# Designing a minibinder for an IclR-type helix-turn-helix protein

An arginine on a strand of the target offers a binder two kinds of surface: a charged tip and a long stem that other side chains can lie against. It belongs to an arginine-rich site on an HTH iclR-type domain-containing protein, which we approach here with a 70-residue helical minibinder.

Target sequence: MNASLSSDVAAPIIRALLDFRTLWTTHDLVTTSGVTAPSVRRVIGQLEREDLVERKAPGVFAVPSWLALLHRWNQDFAFSRNPWLTYWRSRHDLQTLLDRIPGTSVRHAVSGTAAAQRWAPDTPAGPTVIYTPDARSAATLWELVPSRSKTIVLAQPPTELPYTRTRKLESGLRLAAPTQVLSDLLTGAAKSPSAAEPLTHWMLQHELEWRY

Starting binder: SEFDREQDALQEELEEIGERGDRAAYERLKRRFEAFARRYGGRSRRRAFWVRDFRRQVRFARRYLRALAQ

Structure prediction before any mutation:
Amino acid sequence: MNASLSSDVAAPIIRALLDFRTLWTTHDLVTTSGVTAPSVRRVIGQLEREDLVERKAPGVFAVPSWLALLHRWNQDFAFSRNPWLTYWRSRHDLQTLLDRIPGTSVRHAVSGTAAAQRWAPDTPAGPTVIYTPDARSAATLWELVPSRSKTIVLAQPPTELPYTRTRKLESGLRLAAPTQVLSDLLTGAAKSPSAAEPLTHWMLQHELEWRY
Amino acid sequence: SEFDREQDALQEELEEIGERGDRAAYERLKRRFEAFARRYGGRSRRRAFWVRDFRRQVRFARRYLRALAQ
Repeated sequence: MNASLSSDVAAPIIRALLDFRTLWTTHDLVTTSGVTAPSVRRVIGQLEREDLVERKAPGVFAVPSWLALLHRWNQDFAFSRNPWLTYWRSRHDLQTLLDRIPGTSVRHAVSGTAAAQRWAPDTPAGPTVIYTPDARSAATLWELVPSRSKTIVLAQPPTELPYTRTRKLESGLRLAAPTQVLSDLLTGAAKSPSAAEPLTHWMLQHELEWRY
Repeated sequence: SEFDREQDALQEELEEIGERGDRAAYERLKRRFEAFARRYGGRSRRRAFWVRDFRRQVRFARRYLRALAQ
């Protein structure tokens, strides 16, 4: 039976393994994840038993399939397990909303189909997810109104991970990293299998552009 | 605890041995680990699990060091 990777120390380690295409030392993972060496070794040991990490030398590891590891991430750390989701609609069209966000100086990371379309333009329309620390304050500044339509999802994350390795557009808008966006499209309130497929294809064909 | 400190020390040394490719240090570490496992490894399920997991790493390190020598 597979053990749960639900500890707060596992998530940053796995995110580092997903975000970079490299051979990892224990030390590099400590530095990148901010998690202690004993905890890194414990998490790596579990991932190795699940064949999600391959030991290349003592203390040296590779990820044979980032996509398999991302599906494993989704089991324990998926967006849908965040209890701080709220649902909104915009008084304005989506592009006007996205253009307004940088000027408010509110911390954010855009995910969902709006982010996926940056890399995979054929992505079907769907929910926009915006990670932000204080959803009610942000909603006021962004002129959002509560809605059951789930057009706009504001998510207050329990960790810093959604803000890790964001892409800043010329407008100042920040998009979540491709890893985070794909995870969000595969699970939870932002789930859109039709949108996830083009992004997965792009990520497989452009691995060096997003995993460096 | 004494177990936790030795556990960490063994893990760190095995990684350093792999980095150096030091076969003599590997043989010394293996003996040190086996003595530690005999003395402490059966005292709890957690400790027995770690001993089993670390033994697997020691076997991997042997294969790795042999491959380096070829």

All structures and binding effects described here are computed estimates, and confirming them would take experiments.

At the start, the binder's first helix meets the target's Thr26, Pro38, Arg41 and Gly59. Its third helix runs past the target's Arg49, the strand from Arg55 to Ala57, and Pro58 in the following loop. Each variant is made from the working design, the best one so far, and compared with it.

## The strand patch and the binder's first helix

We begin with arginine in place of the binder's Phe60, whose ring lies against the target's Arg55, Lys56 and Ala57. This variant is likely to bind far less avidly than the working design. It yields no reliable bound arrangement, so there are no new contacts to inspect. Plausibly, a flexible, positive side chain is a poor substitute for a nonpolar ring beside basic residues.

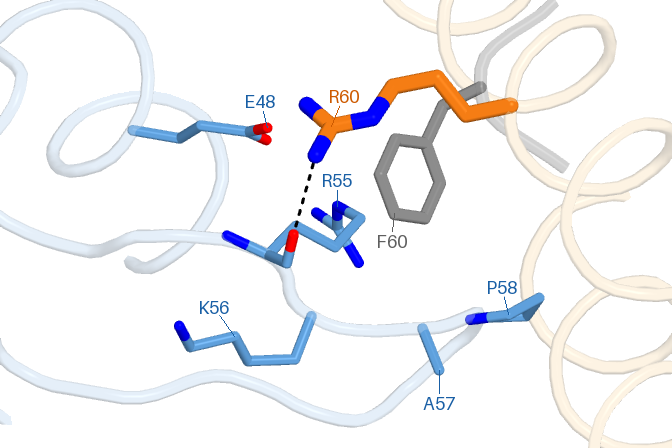
Arginine in place of Phe60 near the target's Glu48 and Arg55 to Pro58, with the old side chain gray, the new one orange and target residues blue. Dashes in these pictures mark polar contacts in a single prediction; the text follows the consensus of the predictions, so the two can differ.

Next comes leucine in place of the binder's Gln7, which has no stable contact with the target. Computationally, this variant compares very favorably, and it becomes the working design. Leu7 has no stable target contact either, but the binder's Trp50 now rests against the target's Arg42. The benefit seems indirect: leucine favors helices and may help the binder's own packing, though the contacts do not establish this.

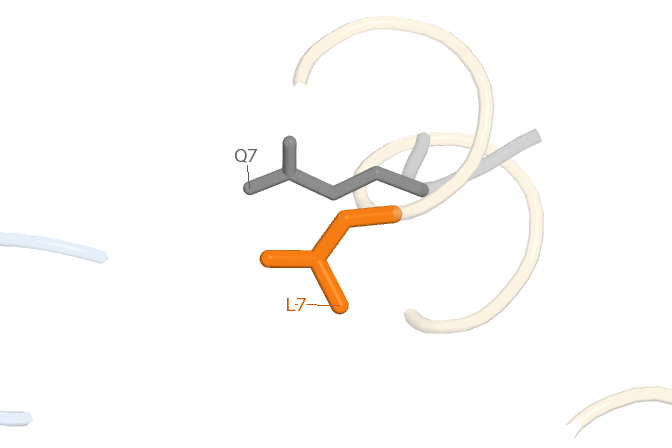
Leucine in place of Gln7, with no target residue near enough to draw.

Returning to the ring on the target's strand, we take tyrosine in place of the binder's Phe60. The prediction is a large loss of binding. Again, no dependable complex emerges. Tyrosine adds only a hydroxyl, so this patch may lack the room or the hydrogen-bond partner for a polar tip.

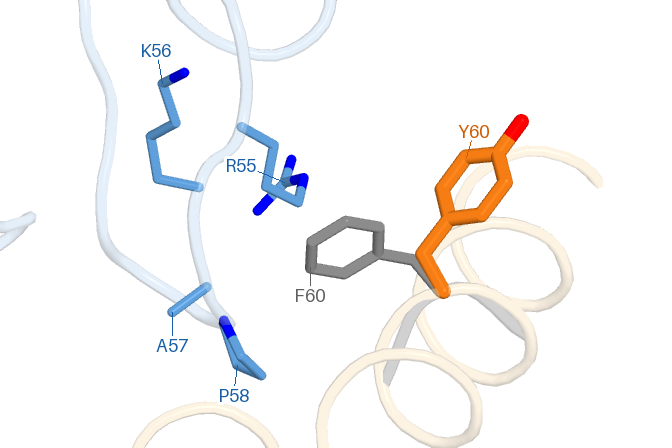
Tyrosine in place of Phe60, superimposed beside the target's Arg55, Lys56, Ala57 and Pro58.

## Contacts along the target's helices and strand

One variant pairs threonine in place of the binder's Asp8, which sits against the target's Pro38, with glutamine in place of the binder's Arg43, a loop residue without lasting target contact. Its predicted affinity trails that of the working design. The binder docks differently, with Thr8 just grazing the target's Leu208 and Gln43 still unengaged. Losing an acid near the target's arginines could matter, but the edits cannot be judged separately.

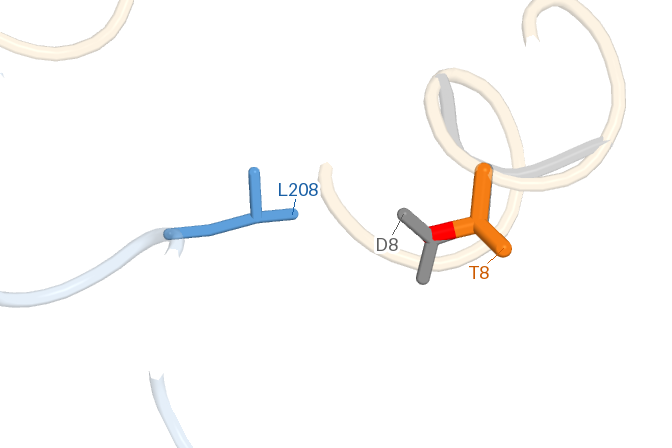
Threonine in place of Asp8, with the designs superimposed near the target's Leu208.

On the third helix, we combine leucine in place of Gln57, which lies on the target's Arg55, with leucine in place of Phe60, the ring covering the strand. This variant is expected to bind less avidly than the working design. The binder settles in another orientation, where Leu57 meets the target's Leu23 and Leu60 brushes Leu23 and Thr25. Greasy side chains alone seem insufficient to hold the original placement, although either edit could be responsible.

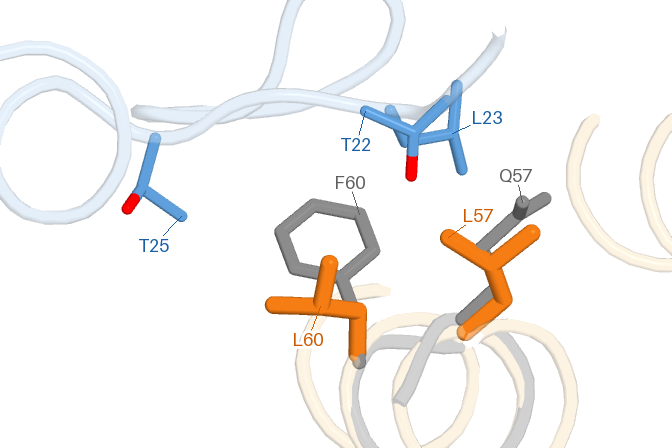
Leucines in place of Gln57 and Phe60, with the designs superimposed near the target's Thr22, Leu23 and Thr25.

Now consider tyrosine in place of the binder's Glu15 together with asparagine in place of its Asp53. Glu15 hydrogen-bonds to the target's Thr26, lies against Arg41 and Gly59, and forms a salt bridge with Arg41; Asp53 forms one with Arg49. In the calculations, this variant compares very unfavorably with the working design. It binds in a different position, with Tyr15 disengaged and Asn53 touching and hydrogen-bonding to the target's Thr22. Removing a salt bridge from each contacting helix probably loosens the arrangement, though their shares are unknown.

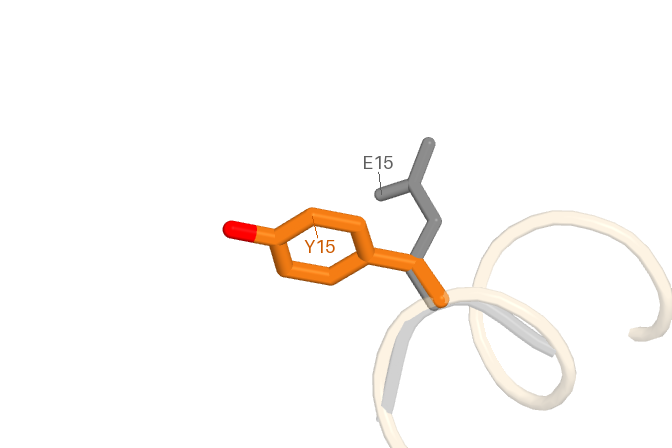
Tyrosine in place of Glu15, with the designs superimposed and no target residue near enough to draw.

Another pair is leucine in place of the binder's Asp8, beside the target's Pro38, and proline in place of the binder's Gly18, which skims Pro58. The predicted effect is sharply reduced binding. The binder relocates, putting Leu8 against the target's Leu208 and leaving Pro18 without a stable partner. Proline lacks the backbone hydrogen that a helix needs and may distort this one. The lost acid is also a suspect, since both variants that replace Asp8 dock differently.

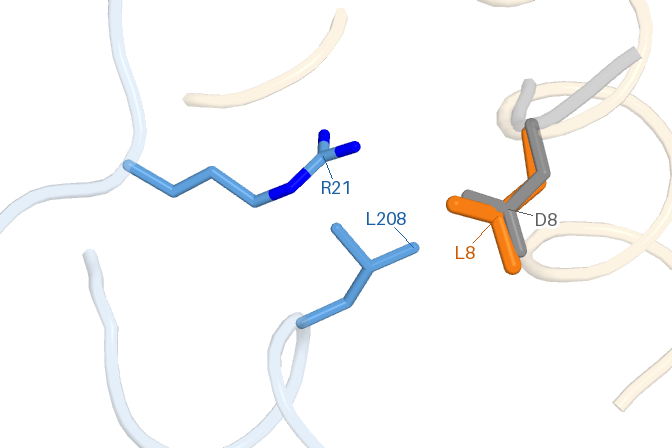
Leucine in place of Asp8, with the designs superimposed near the target's Arg21 and Leu208.

## Around the target's Arg49 and Pro58

The third helix now receives glutamine in place of Arg46, which has no steady target partner, and glutamine in place of Phe49, which rests on the target's Arg49. The predicted affinity exceeds that of the working design, so both edits are carried forward. Gln46 stays out of contact, while Gln49 keeps the packing on Arg49, showing that this contact needs no ring in the model. The binder's Arg56 also ceases to sit near the like-charged Arg49. Reduced repulsion might contribute, but that is tentative, and neither edit can take the credit alone.

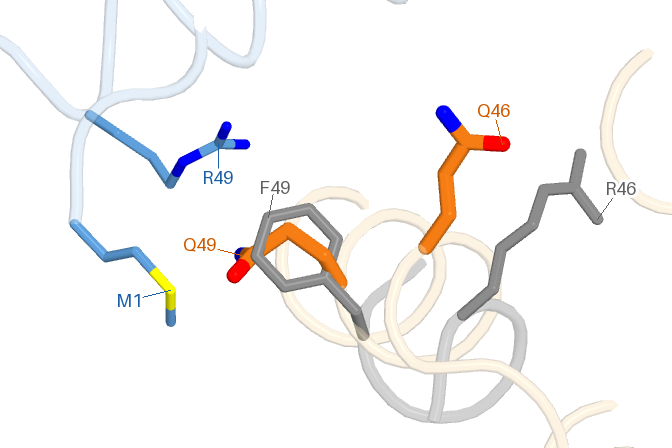
Glutamines in place of Arg46 and Phe49, with the target's Met1 and Arg49.

On the first helix, we try alanine in place of Leu14, which only grazes the target's Pro58. The variant is likely to bind far less avidly than the working design. No trustworthy bound structure is found. So faint a contact hardly explains the loss, and leucine's bulk may instead support the packing of the binder's helices.

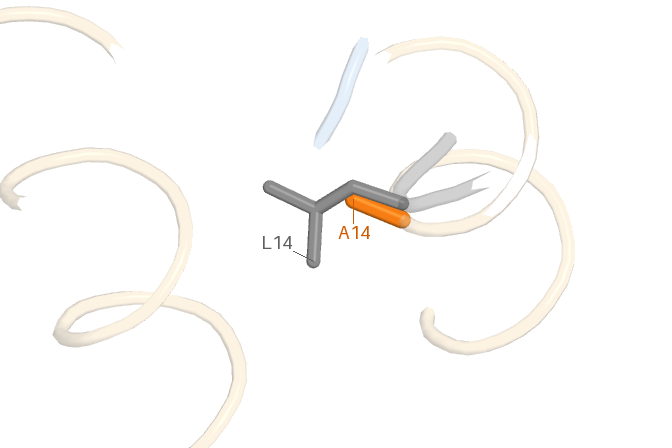
Alanine in place of Leu14, with no target residue near enough to draw.

The next variant has isoleucine in place of the binder's Glu12, in faint contact with the target's Arg41, and valine in place of Phe60 on the strand patch. Computationally, it compares unfavorably with the working design. Ile12 still just brushes Arg41, and Val60 keeps Arg55 but loses Lys56 and Ala57. The binder's Leu14 gains packing on Pro58 and its Arg56 on Glu48, while Glu15 loses its packing on Arg41. Valine seems too short to cover the strand, although Ile12 may share the blame.

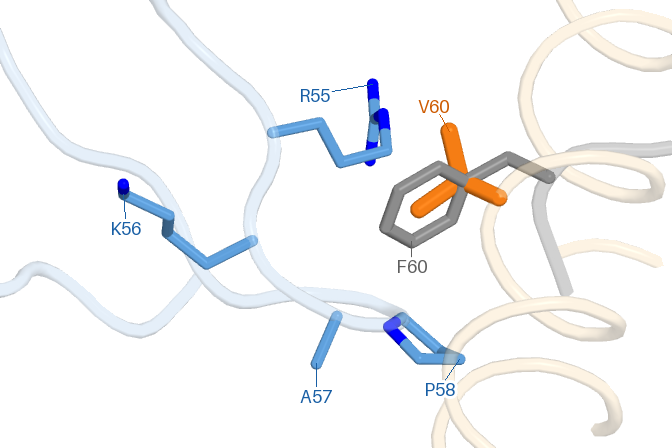
Valine in place of Phe60, beside the target's Arg55, Lys56, Ala57 and Pro58.

## Facing the target's arginines

Here we combine glutamate in place of the binder's Gln11, which lies along the target's Arg41, with arginine in place of the binder's Gln49, which lies along the target's Arg49. The prediction is essentially unchanged binding, and the working design stays. Glu11 keeps the Arg41 contact and forms a salt bridge with Arg42, but the binder's Asp4 loses its own bridge to Arg42, and Glu15 its packing on Arg41. The new arginine still packs on the target's Arg49, while both it and the binder's Arg56 bring positive charge close to that residue. Such proximity appears tolerable here, which cautions against crediting the earlier gain to charge alone.

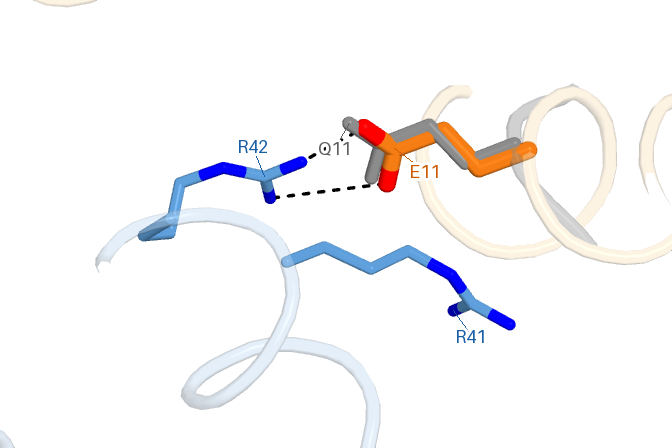
Glutamate in place of Gln11, beside the target's Arg41 and Arg42.

Back at the strand, we take histidine in place of the binder's Gln57, which rests on the target's Arg55. The computed affinity falls short of the working design's. Yet His57 keeps that packing, adds a hydrogen bond to Arg55 and reaches Pro58. These contacts do not explain the loss, a reminder that extra contacts need not improve a prediction.

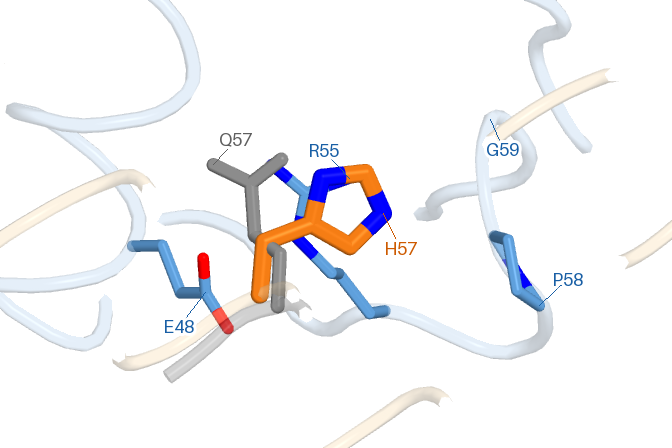
Histidine in place of Gln57, among the target's Glu48, Arg55, Pro58 and Gly59.

Another variant carries threonine in place of the binder's Leu14, at the edge of the target's Pro58, and threonine in place of Gln57, against Arg55. It is expected to bind much less avidly than the working design. No reliable complex is obtained. Threonine is short, branched near the backbone and a relatively poor helix former. The result echoes alanine at position 14, though the change at 57 may also contribute.

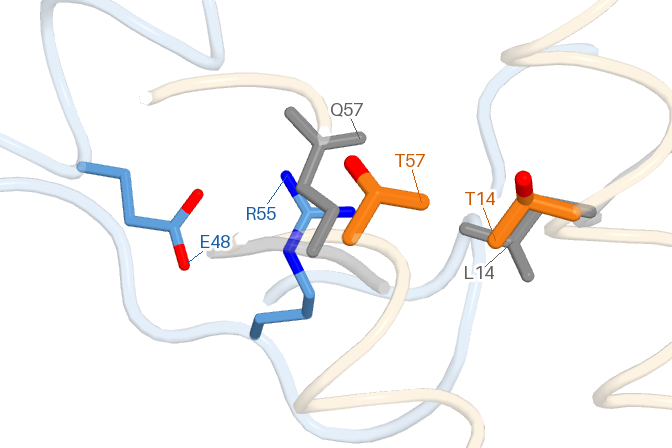
Threonines in place of Leu14 and Gln57, superimposed near the target's Glu48 and Arg55.

We then examine glutamate in place of the binder's Gln11 by itself, again along the target's Arg41. Computationally, it binds comparably to the working design, which is retained. As before, Glu11 packs on Arg41 and pairs with Arg42, while Asp4 loses that pairing and Glu15 its packing on Arg41. One salt bridge apparently just replaces another. The matching outcome also suggests that arginine at binder position 49 makes little difference.

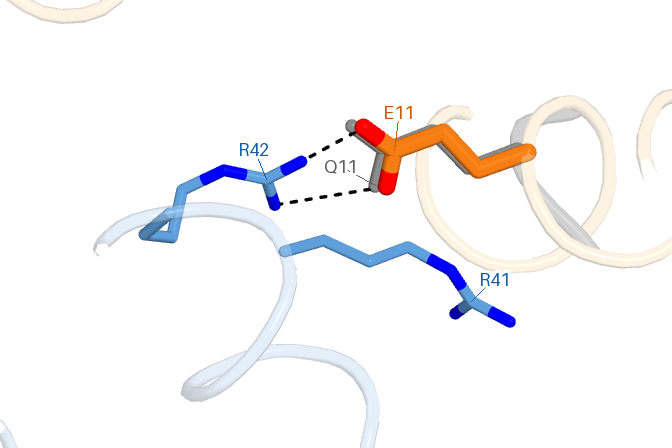
Glutamate alone in place of Gln11, with the target's Arg41 and Arg42.

Now take tyrosine in place of the binder's Asp53, the salt-bridge partner of the target's Arg49. The predicted effect is greatly weakened binding. The binder shifts: Tyr53 lies against the target's Gly45 and Glu48 and hydrogen-bonds to Glu48 and Arg55, while the binder's Gln49 loses hold of Arg49. These new contacts apparently cannot replace a compact acid paired with that arginine, consistent with the earlier variant containing Asn53.

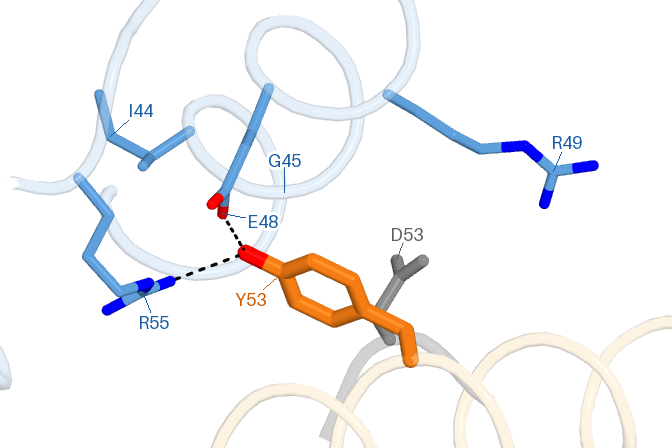
Tyrosine in place of Asp53, among the target's Ile44, Gly45, Glu48, Arg49 and Arg55.

## The interface as a whole

The best design overall carries leucine in place of Gln7 and glutamines in place of Arg46 and Phe49. It is predicted to bind far better than the starting design, with a confidently modelled interface.

Final binder: SEFDRELDALQEELEEIGERGDRAAYERLKRRFEAFARRYGGRSRQRAQWVRDFRRQVRFARRYLRALAQ

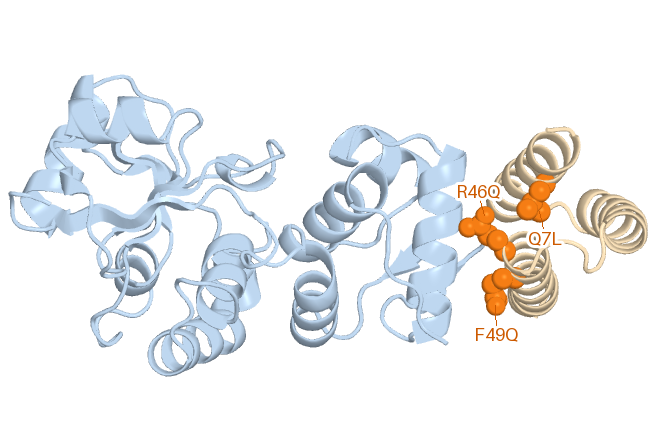
The final complex, with the target pale blue, the binder pale orange and the side chains that differ from the start as orange spheres.

The predictions favor a binder that meets this target's arginines with acids. The binder's Asp4 and Asp8 pair with Arg42, Glu15 pairs with Arg41 and hydrogen-bonds to Thr26, and Asp53 pairs with Arg49. Of these, only Asp53 is tested by itself. Packing completes the interface, with the binder's Gln11 on Arg41, Gln49 on Arg49, Trp50 on Arg42, Gln57 on Arg55, and Tyr64 on Ala57 and Pro58.

Over the target's strand, the predictions favor phenylalanine at binder position 60 and glutamine at 57. They also favor leucine at 7 and 14, despite little or no direct contact. Position 11 accepts glutamine or glutamate, and position 49 seems to accept glutamine or arginine. The changes to avoid are a charged or polar tip at 60, a small residue at 14, histidine at 57, a bulky neutral ring at 53 and, on less direct evidence, proline within the first helix or loss of the acids at 8 and 15.